# Side-chain edits in a helical minibinder against a bacterial hybrid sensor kinase

The starting design was a 72-residue minibinder that laid two helices against a bacterial hybrid sensor histidine kinase/response regulator, possibly one domain of the full protein.

Target sequence: MRVENSAGASPGEPLRGRILVVDDEPQIGGAIRRTLRREHEVVTLTSAREAYARLRDGERFDLVLSDVMMPEMSGVELHQELSRLSPDLAARMVFLTGGAFTPYARSFLSDVENPRLEKPFSSEALRDLVQTLIQKEGTAVDSPRPPVPLSPWRAPEPPRS

Starting binder: SEKEEELKRLKNKFYVYAKSRERAVWMAKTMVMEGMLEDPDNRKLYDEIMRSIAELEAPVEELYRLVKEAMQ

Predicted complex (target, then binder):
Amino acid sequence: MRVENSAGASPGEPLRGRILVVDDEPQIGGAIRRTLRREHEVVTLTSAREAYARLRDGERFDLVLSDVMMPEMSGVELHQELSRLSPDLAARMVFLTGGAFTPYARSFLSDVENPRLEKPFSSEALRDLVQTLIQKEGTAVDSPRPPVPLSPWRAPEPPRS
Amino acid sequence: SEKEEELKRLKNKFYVYAKSRERAVWMAKTMVMEGMLEDPDNRKLYDEIMRSIAELEAPVEELYRLVKEAMQ
């Protein structure tokens, strides 16, 4: 079976996206970029503050993959800031988790509907999740209006028992 | 302010401990997924990692509590 490469005329061909990856461990960002770069444009950063600054300055991305536990600005805080800046992008943000069940990570993740990808993850799981989310965004229409911003800097709530 | 600097220190300390525990969990899961525990030396390392995970649980929970209180 031969792979066909047909420019611009194939209905149902997988959409390409521009993906921002934020993880303070460069090896993780590098592995994600290597896995995805044939199908998507991938930008990797090790700082959530730099990621937020680029987004605030108008750089566009179709999807954000972010670690939760990062120095200075966590993925939780990045999500909170993005919820004010670009609610649609914040809603599609994927959290990369280390599989730790700290009260912090579990409390935050139980409060949001965002997708998760648990480290270590397979290339196949990563590609499949990203493609599903990029294709879903391809319907393009953003309906919900964001609520007024929540108070910044709230501590995560402990999980309810 | 003094309150803001204390919160920053607590959040950073919480990050260091929580991340250390998270990394230890990753390492343990990777060793299982890669079938490494059949080697006795790897099994010893795995046991040490699992001990570190357990030892870090209480400090992480305490630091989380302190951060939550400091933000009120």
């Amino acid at each position: 079976m031969r792979v066909e490469n047909s420019a611009g005329a194939s209905p149902g061909e997988p959409l390409r996206g521009r993906i921002l990856v934020v993880d303070d461990e460069p090896q993780i960002g590098g592995a994600i970029r290597r896995t995805l770069r044939r199908e998507h444009e991938v930008v990797t950063l090790t700082s959530a503050r730099e990621a937020y600054a680029r987004l605030r300055d108008g750089e566009r991305f179709d999807l954000v993959l972010s670690d939760v536990m990062m120095p200075e600005m966590s993925g939780v805080e990045l999500h909170q800031e993005l919820s004010r800046l670009s609610p649609d992008l914040a809603a599609r943000m994927v959290f990369l988790t280390g599989g730790a069940f700290t009260p912090y990570a579990r409390s935050f993740l139980s409060d949001v509907e965002n997708p998760r990808l648990e480290k270590p993850f397979s290339s196949e799981a990563l590609r499949d999740l990203v493609q599903t989310l990029i294709q879903k965004e391809g319907t393009a229409v953003d309906s919900p209006r964001p609520p007024v911003p929540l108070s910044p800097w709230r501590a995560p709530e402990p999980p309810r028992s | 302010s003094e309150k803001e600097e204390e919160l920053k220190r607590l959040k950073n300390k919480f990050y260091v401990y929580a991340k250390s525990r998270e990394r230890a969990v990753w390492m343990a899961k990777t060793m299982v997924m890669e079938g490494m525990l059949e080697d006795p030396d790897n099994r010893k390392l795995y046991d040490e990692i699992m001990r570190s995970i357990a030892e870090l649980e209480a400090p992480v929970e305490e630091l989380y509590r302190l951060v939550k209180e400091a933000m009120q």

The binder's first helix ran past the target's acidic Asp24, Glu25 and Asp67 and the loop bearing Met69, while its second rested near target residues Thr102 to Tyr104. All structures and binding outcomes here were predicted, with no experimental measurement behind them. Each trial edited the parent sequence, meaning the best binder up to that point.

## 1. K19M, K29S and Y64F

Binder Lys19 formed salt bridges with target Asp24 and Asp67, and binder Lys29 with target Glu118. The binder's Tyr64 lay against the target's Pro103, Tyr104 and Pro156 to Pro158. Together, the edits neither helped nor hurt predicted binding, and the parent sequence stayed. The binder adopted a different pose, with Met19, Ser29 and Phe64 against target Met69, Pro120 and Pro103/Tyr104, respectively. Nonpolar contacts in that arrangement may have offset the lost salt bridges.

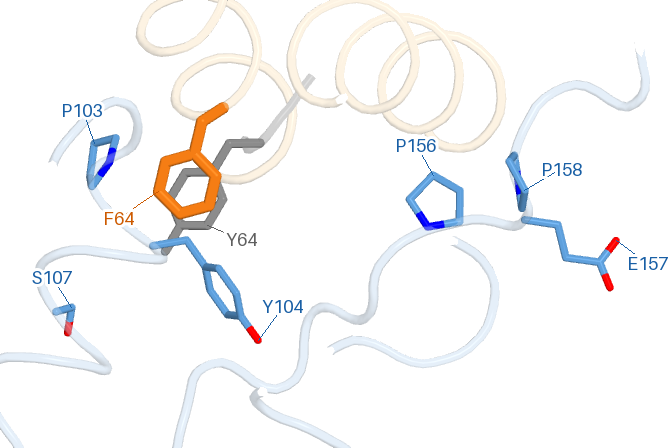
Y64F near target Pro103, Tyr104 and Pro156, with the old side chain gray, the new one orange and target residues blue. Here and below, any dashes link polar atoms that lie close in one sampled model; the discussion ignores those that don't recur across predictions.

## 2. R21Q, E22L and V25L

Binder Arg21 and Val25 only grazed the target loop around Ala100, while binder Glu22 hydrogen-bonded to the target's Gly98 backbone. The variant was predicted to bind more loosely than the parent sequence and was discarded. No reliable pose emerged, and no single edit could be blamed.

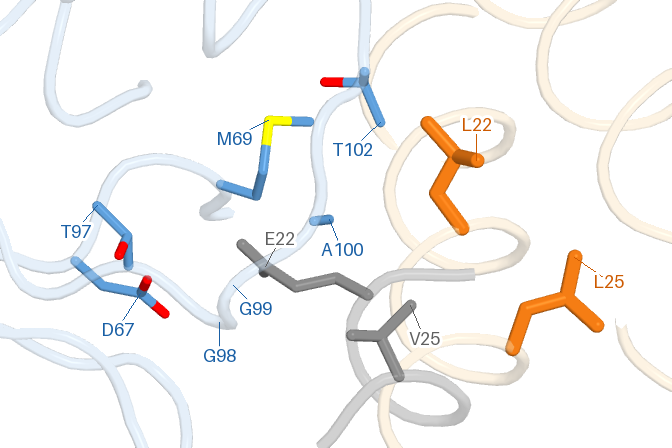
E22L and V25L overlaid on the parent pose near target Asp67, Gly98 and Ala100.

## 3. Y15L

Binder Tyr15 hydrogen-bonded to target Asp24 and covered target Met69, Met70 and Pro71. The prediction suggested that Y15L would make the binder less potent, so tyrosine stayed. The variant could not be placed with confidence. Leucine lacks both the hydroxyl and the broad ring, which probably served the acid and the nonpolar loop together.

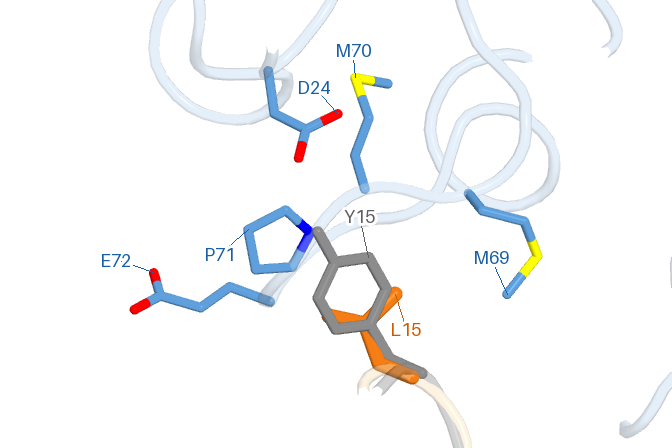
Y15L overlaid on the parent pose beside target Asp24, Met69 and Pro71.

## 4. W26R

Binder Trp26 rested on target Gly98 and Lys119. Predicted binding after W26R was better than that of the parent sequence, and the edit was carried forward. Arg26 still leaned on Lys119 and added a salt bridge to target Glu25. That pairing apparently outweighed the repulsion from the nearby lysine.

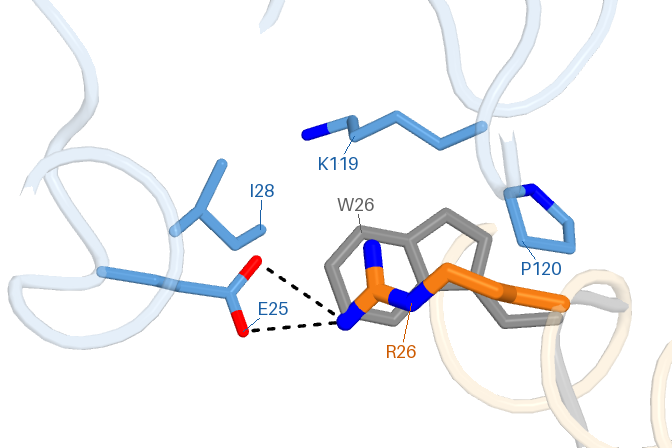
W26R near target Glu25 and Lys119, with the old binder overlaid on the new pose.

## 5. K19H

Binder Lys19 now bridged target Asp24, Glu25 and Asp67 and hydrogen-bonded to the target's Met69 backbone. The K19H variant was dropped, with far worse predicted binding. Its placement was uncertain. Histidine, shorter and mostly neutral, probably could not satisfy the acidic cluster in the parent pose.

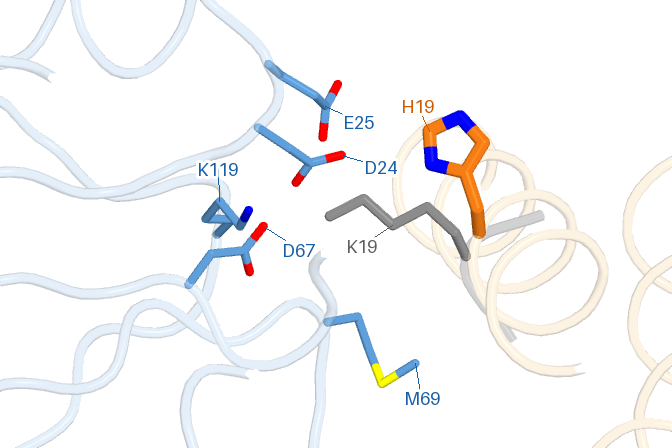
K19H overlaid on the parent pose among target Asp24, Glu25 and Asp67.

## 6. F14A, E22K and K29I

Binder Phe14 touched target Met69 and Tyr104, while binder Glu22 and Lys29 engaged the target's Gly98 and Glu118, respectively. The edits left a much weaker predicted binder and were rejected. No dependable pose was found. Removing a ring, reversing a charge and forfeiting a salt bridge could each have contributed.

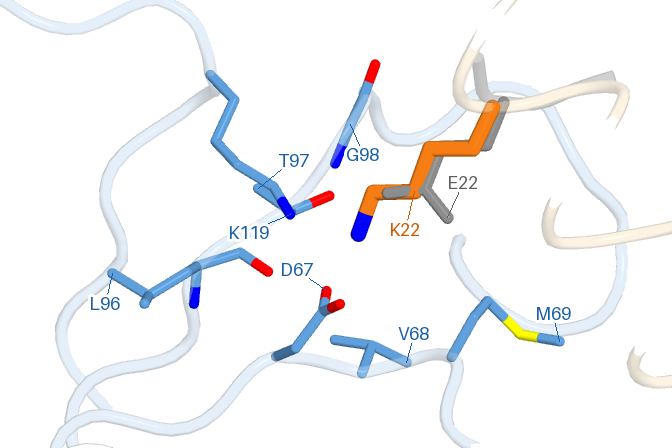
E22K overlaid on the parent pose near target Asp67, Gly98 and Lys119.

## 7. R21E, E22D and E48A

Binder Arg21 and Glu22 hydrogen-bonded to the target backbone at Phe101 and Gly98, respectively; binder Glu48 had no lasting contact. When evaluated, the edits made little difference to predicted binding and were not retained. In a shifted pose, Glu21 met target Thr102 and Asp22 kept the Gly98 bond. Binder Lys29 gained target Trp153 while binder Arg23 lost target Glu25, so gains and losses may have cancelled.

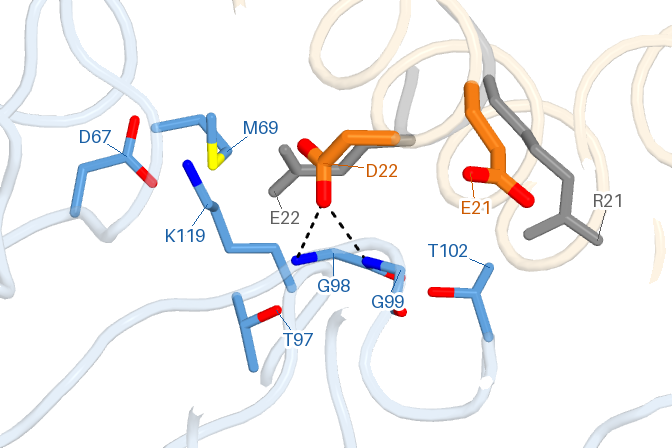
R21E and E22D beside target Gly98 and Thr102.

## 8. K19Y, I53P and E61R

Binder Lys19 held the target's acidic cluster, binder Ile53 had no persistent target contact, and binder Glu61 touched target Pro103. This variant was likely to bind far more loosely, according to the prediction, and was set aside. It gave no trustworthy pose. Losing the lysine's charge and putting proline into a helix were both plausible causes.

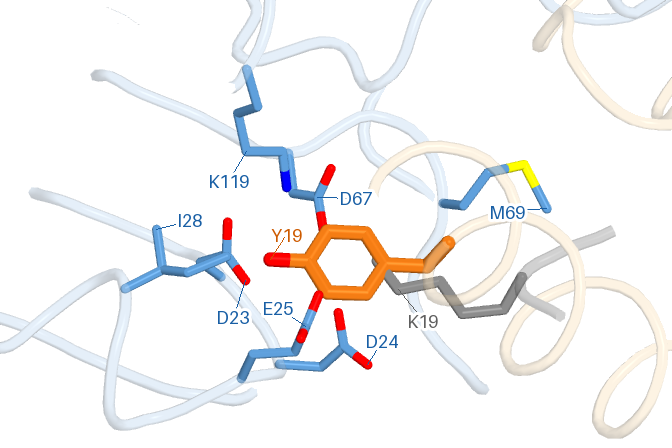
K19Y overlaid on the parent pose near target Asp24, Glu25 and Asp67.

## 9. I53W

Binder Ile53, in the second helix, made no regular contact with the target. I53W was expected to render the binder much less potent, so isoleucine stayed. No pose was well supported, and interface contacts did not explain the loss. The position may help the binder's own helices fit together.

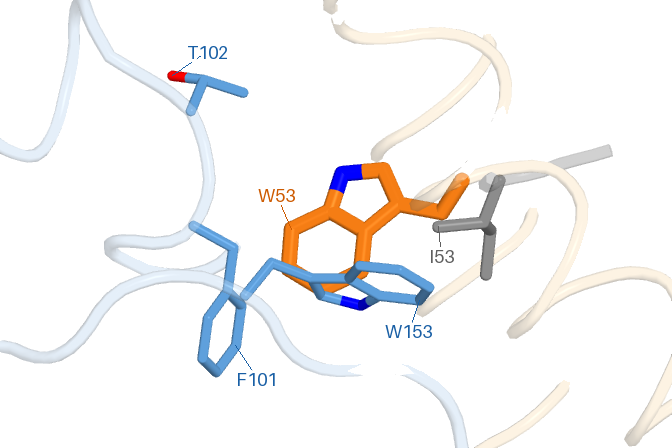
I53W overlaid on the parent pose near target Phe101, Thr102 and Trp153.

## 10. K11N

Binder Lys11 paired with target Glu77 and hydrogen-bonded to the target's Glu72 backbone. Computed binding after K11N was worse than that of the parent sequence, which was kept. The binding geometry was unresolved, but a short, neutral asparagine would presumably forfeit the salt bridge.

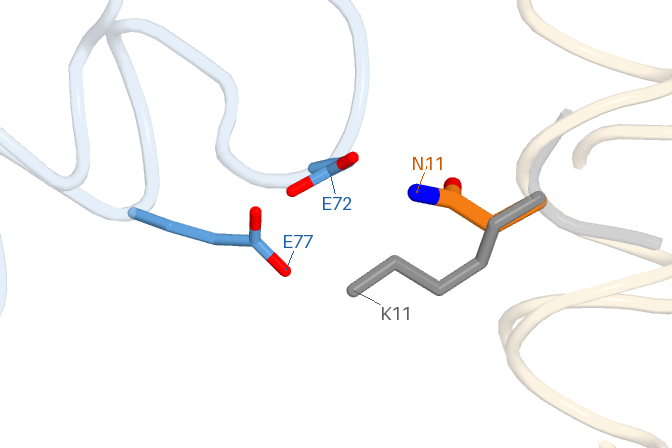
K11N overlaid on the parent pose near target Glu72 and Glu77.

## 11. A18M

Binder Ala18 sat against target Met69. The A18M variant was dropped because it was predicted to bind worse. Met18 still touched Met69, but the pose shifted and binder Glu22 lost its hydrogen bond to target Gly98. The space probably suited only a small side chain.

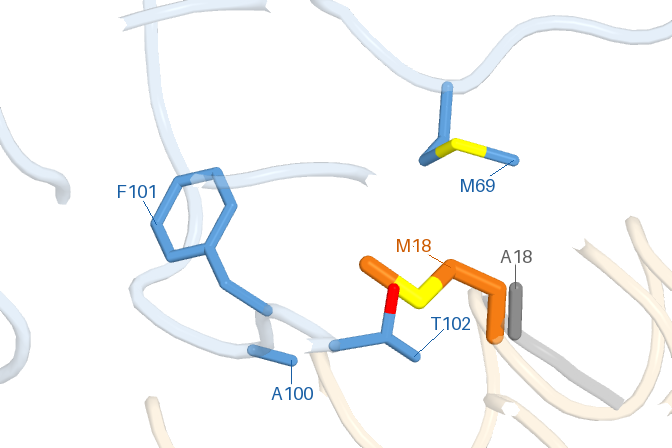
A18M beside target Met69, Ala100 and Phe101.

## 12. F14R

Binder Phe14 lay against target Met69 and Tyr104. F14R left a much stronger predicted binder, which became the parent sequence. Arg14 reached target Phe108, binder Tyr64 gained target Met69, and binder Glu61 gained target Thr102 and Tyr104, although binder Val60 left Thr102. Arginine can lie favorably against an aromatic ring, and removing the phenylalanine may also have let the second helix settle closer.

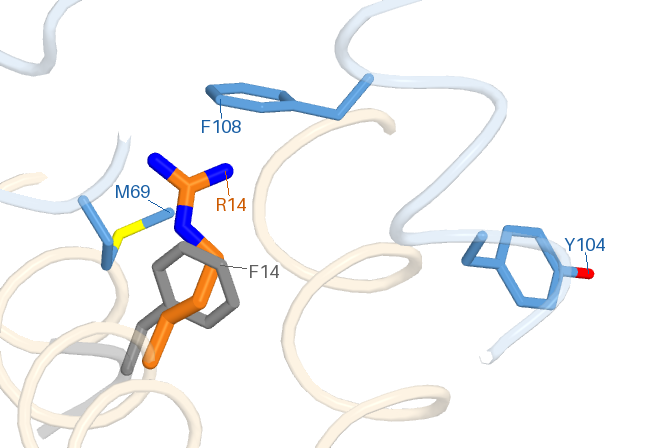
F14R among target Met69, Tyr104 and Phe108.

## 13. R21H, T30V and K68R

Binder Arg21 now only brushed target Ala100 and Thr102, binder Thr30 skimmed target Pro120, and binder Lys68 had no stable partner. The combination improved predicted binding and was carried forward. His21 and the binder's unchanged Val25 met target Phe101, Arg68 lay on target Tyr104, and Val30 remained marginal. The added contacts with aromatic rings plausibly helped, though no edit was isolated.

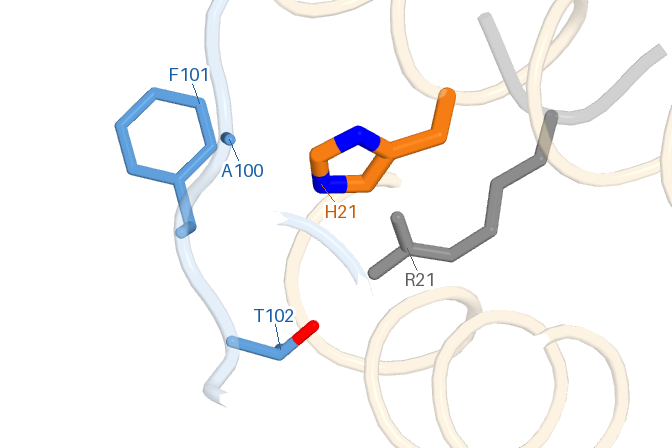
R21H beside target Ala100, Phe101 and Thr102.

## 14. M33I, D47L and E61M

Binder Met33 touched target Pro120, and binder Asp47 had no consistent contact. Binder Glu61 lay along target Thr102 to Tyr104, hydrogen-bonding to Thr102 and the Tyr104 backbone. The variant was predicted to bind far more loosely and was discarded. Leu47 reached target Pro158, but Ile33 lost Pro120 and Met61 kept only Tyr104. Binder Arg14 and His21 also lost their aromatic partners. The missing hydrogen bonds may have contributed to this wider loosening.

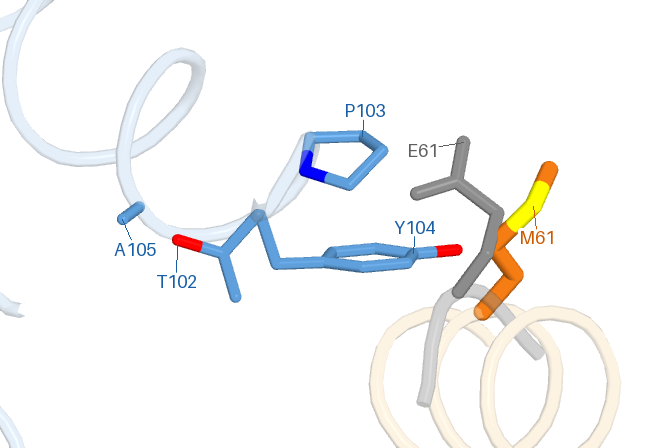
E61M beside target Thr102, Pro103 and Tyr104.

## 15. M33Q

Binder Met33 rested on target Pro120. In the prediction, M33Q made the binder less potent, so methionine stayed. Gln33 scarcely reached the proline, whose ring probably preferred a long nonpolar partner, consistent with the contact lost by isoleucine.

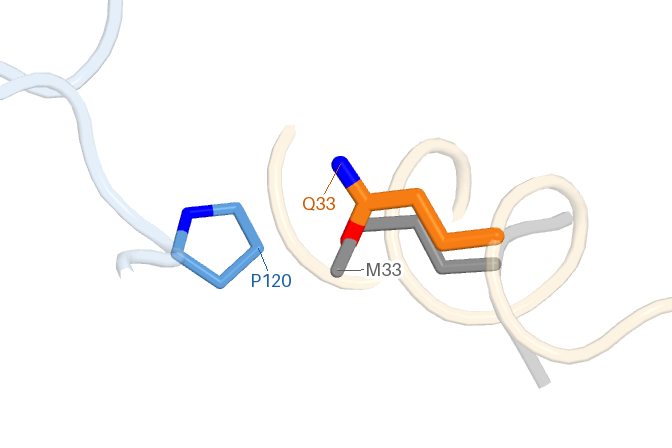
M33Q near target Pro120.

## 16. S20T

Binder Ser20 had no sustained contact with the target. Predicted binding after S20T was on par with that of the parent sequence, which stayed. Thr20 likewise found no partner, so its extra methyl group presumably mattered little.

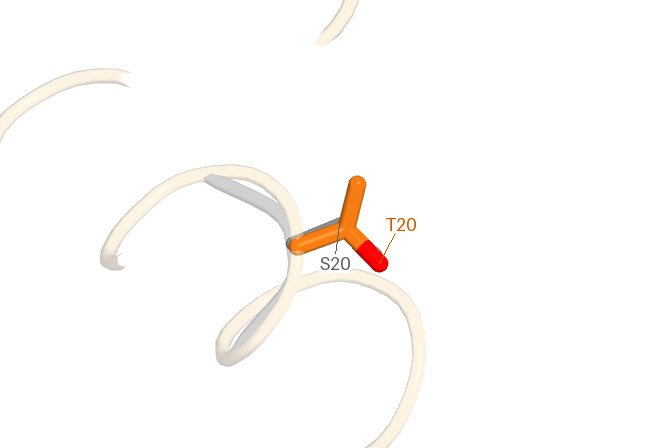
S20T, with no target residue close enough to be drawn.

## 17. K19I, E22Q and K29M

Binder Lys19 engaged the target's three acids, binder Glu22 touched target Gly98, and binder Lys29 contacted target Glu118, Pro120 and Trp153. The variant was dropped, its predicted binding being far worse. The pose changed, and none of the new residues held a steady contact. Losing both lysines probably removed anchors, and unlike in trial 1, the replacements found no compensating contacts.

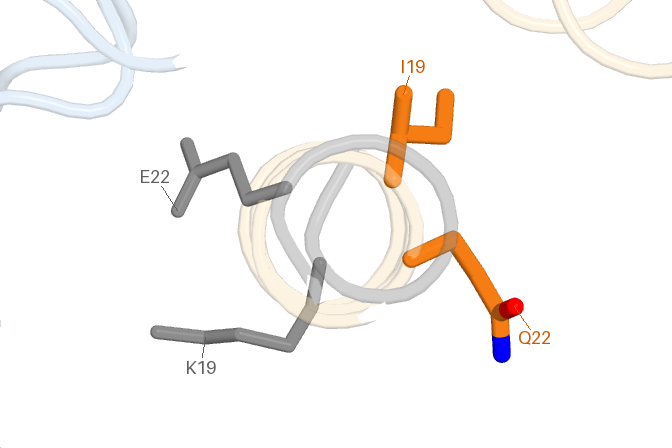
K19I and E22Q, with the old binder overlaid on the new pose and no target residue close enough to be drawn.

## 18. R68L

Binder Arg68 lay on target Tyr104. R68L left an about equally good predicted binder and was not adopted. Leu68 kept that contact, although binder Val25 lost target Phe101. Covering the tyrosine seemed not to require a charge.

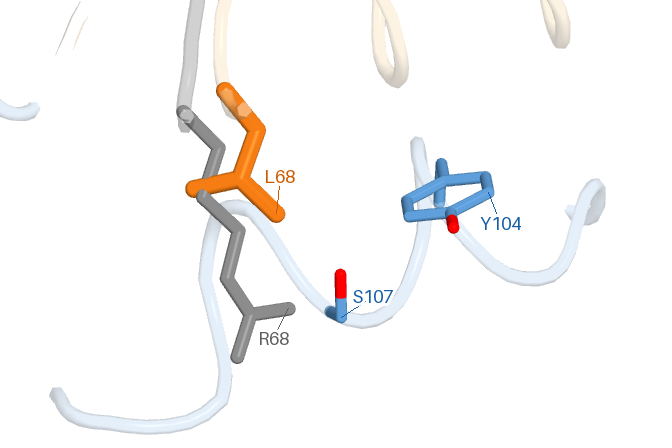
R68L near target Tyr104 and Ser107.

## 19. R26Q

Binder Arg26 paired with target Glu25, close to target Lys119. On evaluation, R26Q hurt predicted binding, and arginine stayed. Gln26 touched Lys119 but made no salt bridge. As with the original tryptophan, a neutral side chain apparently missed the benefit of pairing with Glu25.

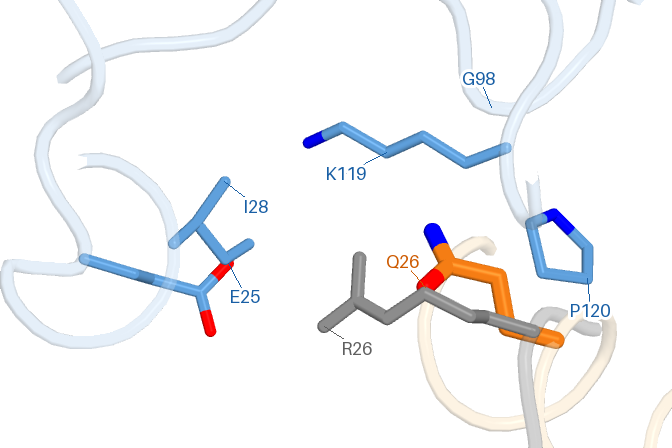
R26Q near target Glu25 and Lys119.

## The resulting design and the target's preferences

The best design carried F14R, R21H, W26R, T30V and K68R. It had a confidently modelled interface and was predicted to bind far better than the starting design.

Final binder: SEKEEELKRLKNKRYVYAKSHERAVRMAKVMVMEGMLEDPDNRKLYDEIMRSIAELEAPVEELYRLVREAMQ

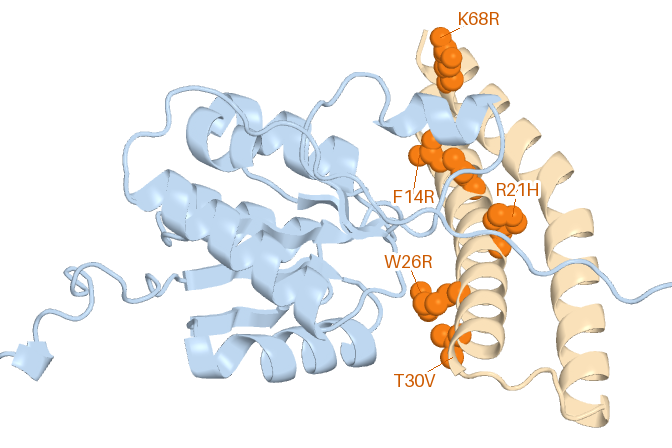
The final complex, with the target pale blue, the binder pale orange and side chains that differ from the start as orange spheres.

The predictions favored long, positive binder side chains facing the target's acids: Lys11 at Glu77, Lys19 at Asp24, Glu25 and Asp67, and Arg26 at Glu25. Binder Arg23 and Lys29 added salt bridges, though neither was tested alone. On the target's nonpolar surfaces, the predictions favored Tyr15 and a small Ala18 at Met69, Arg14 at Phe108, and Met33 at Pro120. Binder His21 on target Phe101, and binder Glu61 and Tyr64 around target Tyr104, also supported the interface, with less certain individual value.

Binder position 20 tolerated threonine, and position 68 leucine. The predictions argued against bulk at binder positions 18 and 53, losing the tyrosine at 15, glutamine at 33, and neutralizing 11, 19 or 26. Loss of Lys19 was tolerated only once, alongside other edits and in a different pose.